The target is a TatD family deoxyribonuclease from Bacteroidales, possibly a single domain of the protein. Its binding site consisted mostly of loops, with a mixture of acidic, basic and aromatic side chains.

Target sequence: MIDSHSHIYSAEFDADRDQVVRRAREAGVTHVILPNENLASLERLAAMHERWPGYVSMTIGLHPEEIGPDYEHELEAMHRKLLAAAACRYVAVGEIGIDLYWDASRRDEQMQALDTQLHWCKEAGIPFIMHCRKGLDECLAVLDNFGEPLPRGVFHSFTGTAAQVEAVRRRGDFYFGVNGIVTFKKSDVPALLPVIGLERILLETDSPYLAPVPKRGTRNESCNIPLVAACVARHLGVSVDEVERATDAGVRDLFFNRREVPHYAGGHDD

Starting nanobody: QVQLVETGGGLVQPGGSLRLSCTASGFDVEENDMTWYRQAPGKQRELVAVIDGEDNPPNYTDSVRGRFTISRDNTKNMVYLQMNSLKPEDTAVYYCNVISRRSWGQGTQVTVSS

Computed backbone of the complex, before any changes:
Amino acid sequence: MIDSHSHIYSAEFDADRDQVVRRAREAGVTHVILPNENLASLERLAAMHERWPGYVSMTIGLHPEEIGPDYEHELEAMHRKLLAAAACRYVAVGEIGIDLYWDASRRDEQMQALDTQLHWCKEAGIPFIMHCRKGLDECLAVLDNFGEPLPRGVFHSFTGTAAQVEAVRRRGDFYFGVNGIVTFKKSDVPALLPVIGLERILLETDSPYLAPVPKRGTRNESCNIPLVAACVARHLGVSVDEVERATDAGVRDLFFNRREVPHYAGGHDD
Amino acid sequence: QVQLVETGGGLVQPGGSLRLSCTASGFDVEENDMTWYRQAPGKQRELVAVIDGEDNPPNYTDSVRGRFTISRDNTKNMVYLQMNSLKPEDTAVYYCNVISRRSWGQGTQVTVSS
């Protein structure tokens, strides 16, 4: 199984990060995608990629909640890093998008930054990882005004309506991230699963956040991916093996252009 | 406008008690996973306690389990952290937040010293 969205590089894991990775491997998690947040966090992604080669994949991008007064300088610096990078160093431009839930005062800056970073996807030939919270209309407006064929991508942590799934799908053949929210008693995400379809679902944790039932209230970890997978399997009436196969194939298709997903070659003294 | 305001910090002797309060506005604490974090000088911010929006038992980091209690008052839109048997290593700035929110308030200073 693959965790398509985890921040296990964050400072919250500094005390036990290697054990977090070992628990994920023991649970059958074979690869983890690391969505970047800002310029400063790139060093943490690089350190993880060096420590766990082939087990984690790097991304580059400016998260909508990280957009401050100096965001244009930060974008320029990250763009230079992307242009200078060896091929395949970054598997996606992410985490990018729109978040108007907590603070709507930078709506126009978020939309401008999203447009800029979608152009990075075209330049580098890599997909996006989209964050969208209370901003789907703004996100879709940026996509509609893009002016050329859209890059491929995933809408991470999708919690919208069936109509919103169809609105996204009318713009392109995108993937949808499903995390621990699918297990929550009050969640409407289970009803979205058949609308999205198994072949367009990616499994994720969004660690350290959103621990699935029965782990709610703990720091989330990639080792909890089997709990998300089991919940998806139950609601779709399919086996966990079918969920794993389809979602792993989705990661391979989206982030690796159907090439083999990298694997960790370490086996001893880890 | 989403705001979280922490109060109730102070200076206390080892073995003492404090109750921290978190006033939330712009959203409902009942519907969210509410958290307390702390940050000691020169250390990383760490999770202390979580109370979820689905009536599961609260959870705690091991160093505070049995000493600290998180609770909420949905009618006042408030979250609390009752801290008992305080130790010098509990000295930190304490922050209230909603899980996955990246913005932080000012926090409230707790100092455990003789």

Numbering is sequential along each chain, not by an antibody scheme. All structures and binding effects here were computed, not measured. Each variant was built on and compared with the current lead, initially the starting nanobody.

## Variant 1: V50L/R102K

In the binder's CDR2, Val50 lay against target Gly217. In CDR3, Arg102 formed salt bridges with target Glu37 and Glu65 and a hydrogen bond to His63. The variant was predicted to bind worse. It had no reliable modelled pose, so neither mutation could be singled out.

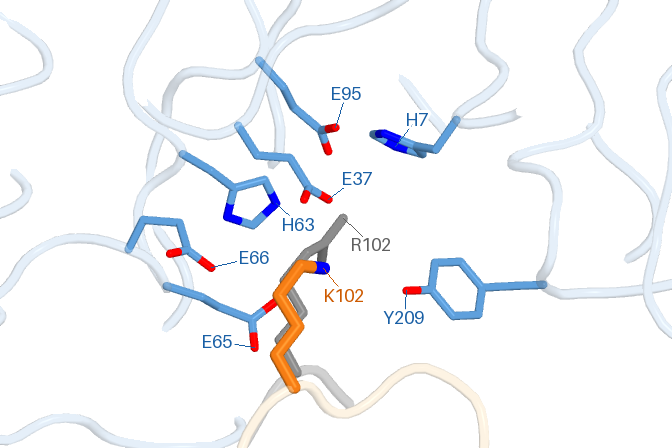
R102K near target Glu37, His63 and Glu65, with the old side chain gray, the new one orange and target residues blue. These views use one predicted model apiece and draw its polar contacts as dashes; a bond that most other predictions lack is treated as absent in the text.

## Variant 2: N32E/S100G

Asn32 in CDR1 grazed target Tyr101, and Ser100 in CDR3 rested on target Tyr209. The calculation favored this pair, which became the current lead. Glu32 packed against and hydrogen-bonded to Tyr101 and formed a salt bridge with target Arg133, while Gly100 made only faint contact. The added charge pairing may have helped, although the mutations were not separated.

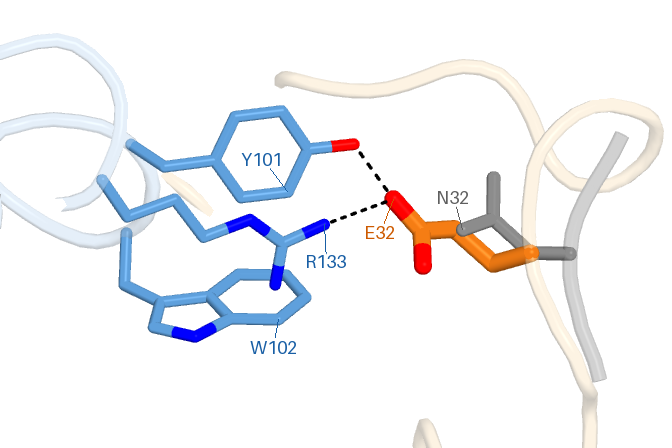
N32E beside target Tyr101 and Arg133.

## Variant 3: D33W/R102K

Asp33 in CDR1 paired with target Arg216, and the binder's Arg102 with target Glu37 and Glu65. Predicted binding was far worse, and no dependable pose emerged. Tryptophan cannot replace a negative charge, and lysine offers fewer hydrogen bonds than arginine, so either could have contributed.

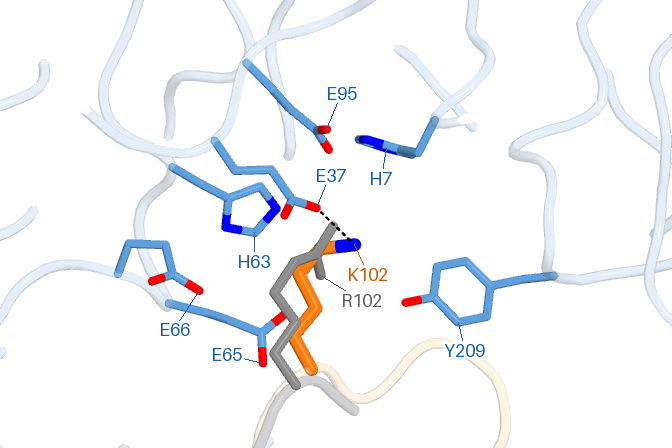
R102K among target Glu37, His63 and Glu65.

## Variant 4: R102H

Here only Arg102 changed, at its contact with target Glu37, His63 and Glu65. The mutation was disfavored by the calculation. Histidine kept the packing and hydrogen-bonded to target Glu66, but the salt bridges disappeared. Losing charge beside an acidic patch probably cost something in this background.

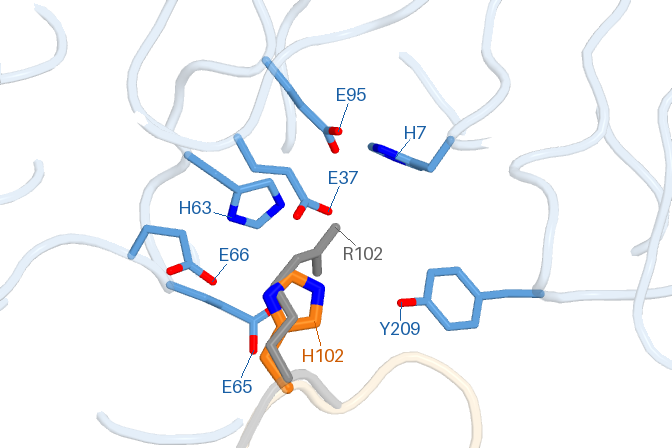
R102H near target Glu37, His63, Glu65 and Glu66.

## Variant 5: I99T

Ile99 in CDR3 packed against target Tyr209. The threonine variant was predicted to bind better and became the current lead. Thr99 touched both Tyr209 and target Leu210, while framework contacts shifted, with the binder's Gln1 reaching target Asp103. A smaller, polar side chain may have let the nanobody settle differently.

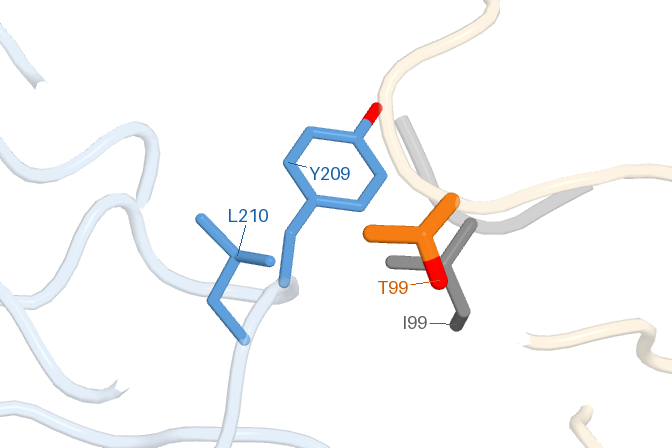
I99T beside target Tyr209 and Leu210.

## Variant 6: D52T/R102H

Asp52 in CDR2 lay against target Arg216. The binder's Arg102 now had salt bridges to target Glu37, Glu65 and Glu95. The calculation favored the combination, making it the current lead.

Thr52 stayed against Arg216, and His102 again hydrogen-bonded to target Glu66. In CDR2, Asp55 gained a salt bridge with target Lys185, and Asn56 reached Arg216. Since R102H alone had been disfavored, D52T plausibly helped by rearranging CDR2, but the background now also included Thr99.

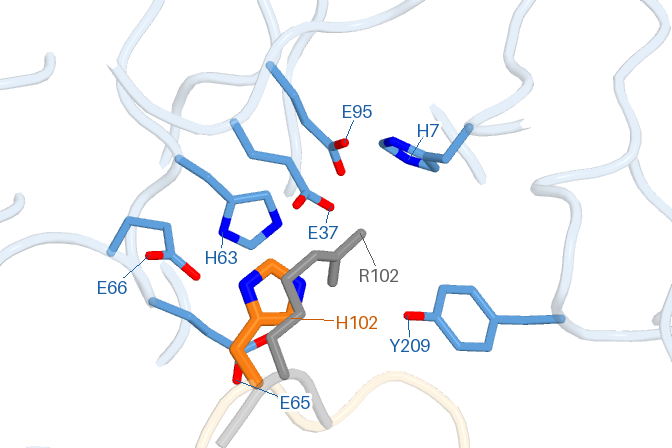
R102H with target Glu37, His63, Glu65, Glu66 and Glu95.

## Variant 7: G100A/R101P

In CDR3, Gly100 brushed target Glu65 and Tyr209, while Arg101 lay on target Trp102. This variant was predicted to bind far worse. Ala100 took up contact with Trp102, Pro101 met Glu65, and the binder's His102 lost its packing against target Glu37. Removing glycine and adding proline both restrict the backbone, which may have distorted the loop.

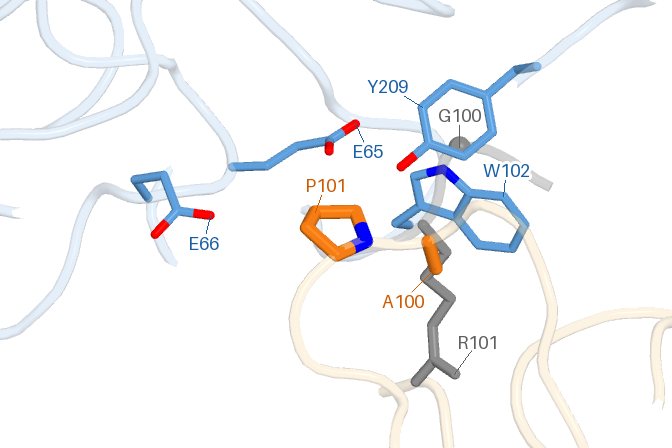
G100A/R101P near target Glu65, Trp102 and Tyr209.

## Variant 8: N59T/G100V

Asn59 in CDR2 contacted target Gly217 and Thr218, and Gly100 scarcely touched the target. The pair was disfavored by the calculation. Thr59 hydrogen-bonded to the Gly217 backbone but lost Thr218, and Val100 packed against target Tyr209 and Leu210. Glycine's flexibility may have mattered more than the added packing, though N59T could also have been responsible.

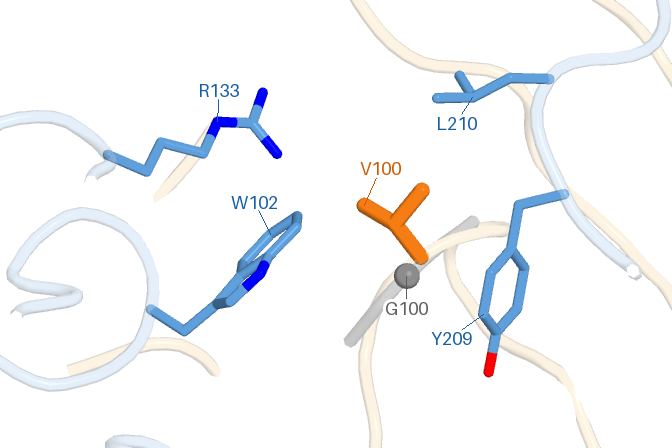
G100V beside target Tyr209 and Leu210.

## Variant 9: D55P/N59S

The binder's Asp55 paired with target Lys185, and its Asn59 rested on target Gly217 and Thr218. Mutating both gave worse predicted binding. Pro55 had no stable contact, and Ser59 hydrogen-bonded to the Gly217 backbone without retaining the packing. The lost salt bridge and the shorter side chain at 59 were both plausible costs.

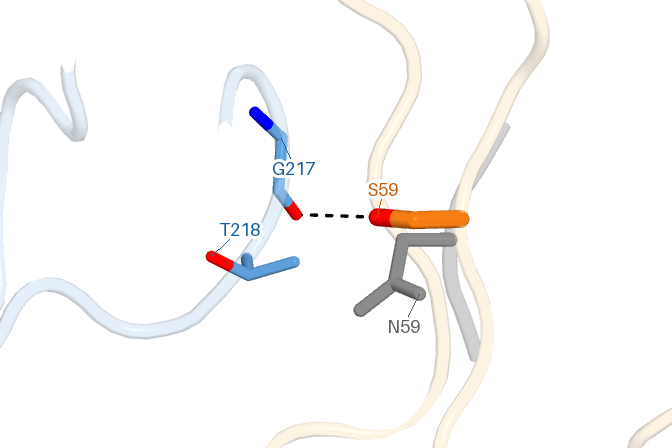
N59S beside target Gly217 and Thr218.

## Variant 10: E32H/T99V

Glu32 engaged target Tyr101 and Arg133, while Thr99 lay on target Tyr209. The calculation disfavored this variant. His32 kept the Tyr101 interactions but lost the salt bridge, and Val99 still touched Tyr209. This suggested that the charge at 32 mattered, although position 99 also lost its hydroxyl.

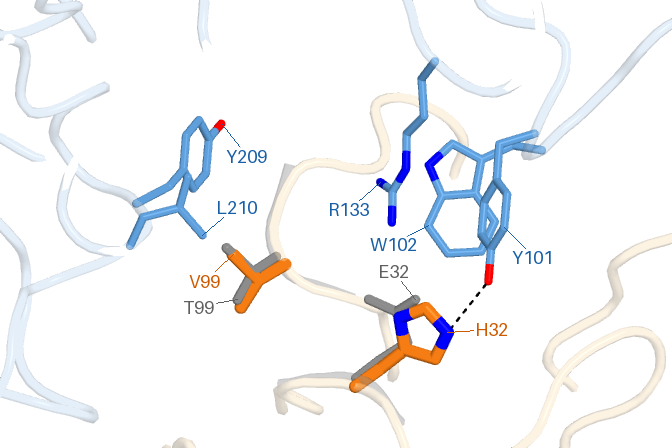
E32H/T99V near target Tyr101, Arg133 and Tyr209.

## Variant 11: N56V/N59T

The binder's Asn56 packed against target Arg216 and hydrogen-bonded to its backbone, while Asn59 touched target Gly217 and Thr218. The variant was predicted to bind worse. Val56 hardly reached Arg216, Thr59 bonded to the Gly217 backbone, and the binder's Asp55 lost its salt bridge. Valine's side chain cannot form hydrogen bonds, which may have loosened this part of CDR2.

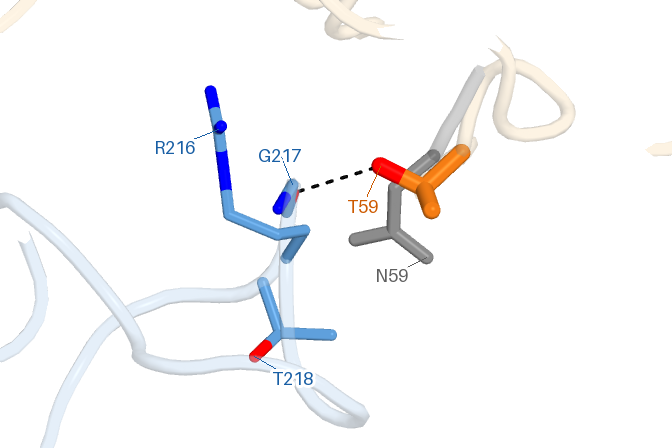
N59T near target Arg216, Gly217 and Thr218.

## Variant 12: F27I/G53S

Phe27 in CDR1 only skimmed target Tyr101, as Gly53 in CDR2 did target Arg216. Predicted binding was better, and this became the current lead. Ile27 packed against Tyr101, Ser53 hydrogen-bonded to Arg216, and the binder's Glu54 regained packing on that arginine. Both marginal contacts became firmer, so either mutation may have helped.

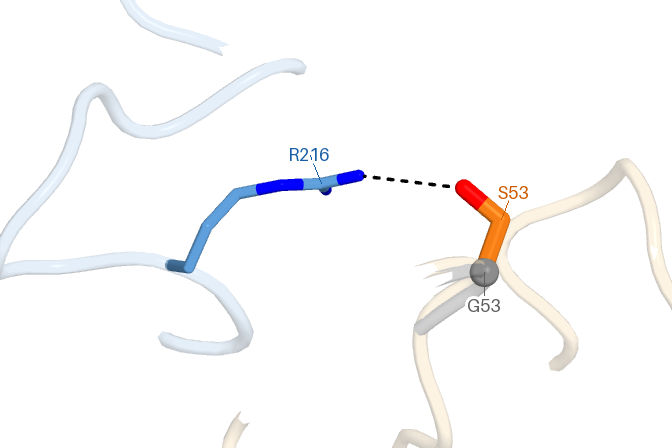
G53S beside target Arg216.

## Variant 13: D33Q/R101K

The binder's Asp33 formed a salt bridge with target Arg216, and its Arg101 lay on target Trp102. The calculation strongly disfavored the pair and gave no trustworthy pose. Glutamine removes the negative charge, and lysine lacks arginine's flat group for lying on an aromatic ring. Either loss could have mattered.

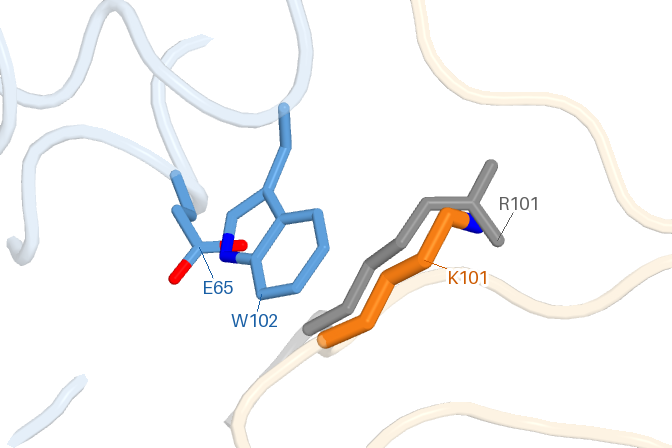
R101K near target Glu65 and Trp102.

## Variant 14: D55N/G100S

Asp55 paired with target Lys185, while Gly100 lightly touched target Glu65, Trp102 and Tyr209. This variant was predicted to bind far worse. Asn55 made no lasting contact, Ser100 packed against Tyr209, and the binder's Asn56 lost hold of target Arg216. Lost charge in CDR2 and reduced flexibility in CDR3 may both have contributed.

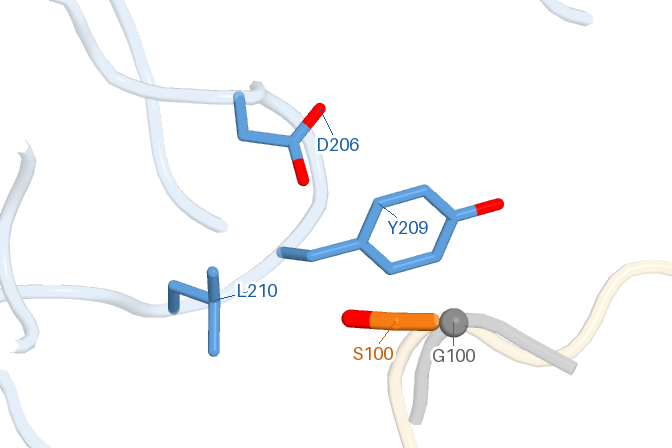
G100S near target Asp206, Tyr209 and Leu210.

## Variant 15: V98I/T99K

In CDR3, Val98 packed against target Trp102 and Thr99 against target Tyr209. The calculation disfavored these larger side chains. Both kept their partners, while framework Tyr37 lost packing against target Glu12. The contacts did not clearly explain the result.

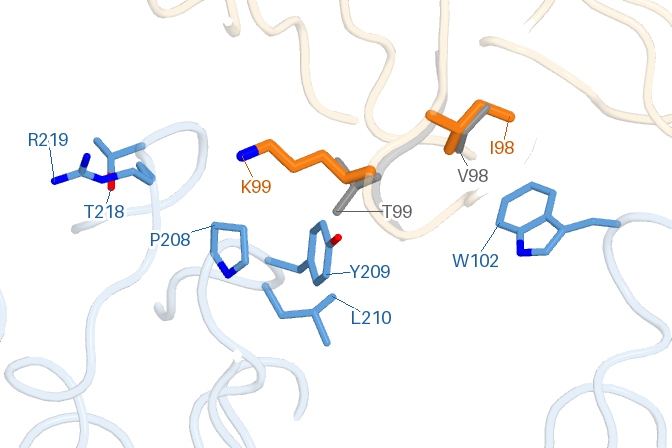
V98I/T99K near target Trp102, Tyr209 and Leu210.

## What the target wants

The best design was variant 12, carrying F27I/N32E/D52T/G53S/I99T/S100G/R102H. It was predicted to bind far better than the starting nanobody, with a confidently modelled interface.

Final sequence: QVQLVETGGGLVQPGGSLRLSCTASGIDVEEEDMTWYRQAPGKQRELVAVITSEDNPPNYTDSVRGRFTISRDNTKNMVYLQMNSLKPEDTAVYYCNVTGRHSWGQGTQVTVSS

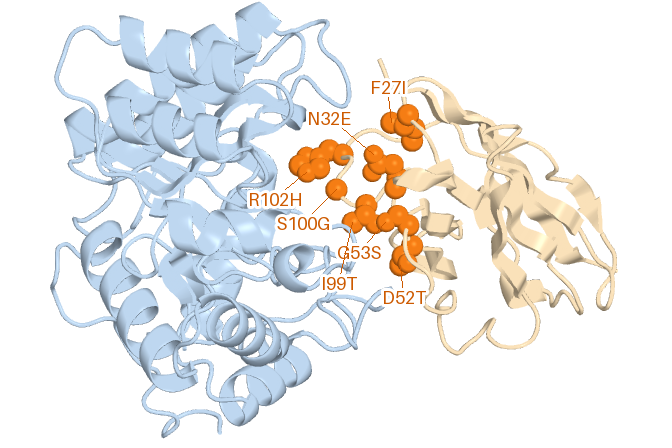
The final complex, with the target pale blue, the binder pale orange and side chains that differ from the start as orange spheres.

Most mutations came in pairs, so individual preferences remained inferences. The predictions favored acidic binder residues facing the target's basic ones: Glu32 at Arg133, Asp33 and Glu54 at Arg216, and Asp55 at Lys185. Small polar residues, Thr52, Ser53, Asn56 and Asn59, suited the target loop around Arg216 and Gly217.

The target's aromatic residues provided packing surfaces: Tyr101 for the binder's Ile27, Trp102 for Val2, Val98 and Arg101, and Tyr209 for Thr99. The binder's His102 sat against the acidic patch around target Glu65, but was favored only alongside Thr52 and Thr99.

The predictions argued against removing the negative charges at binder positions 32, 33 and 55, replacing Asn56, Asn59, Gly100 or Arg101, enlarging the 98/99 pair, or placing lysine at 102.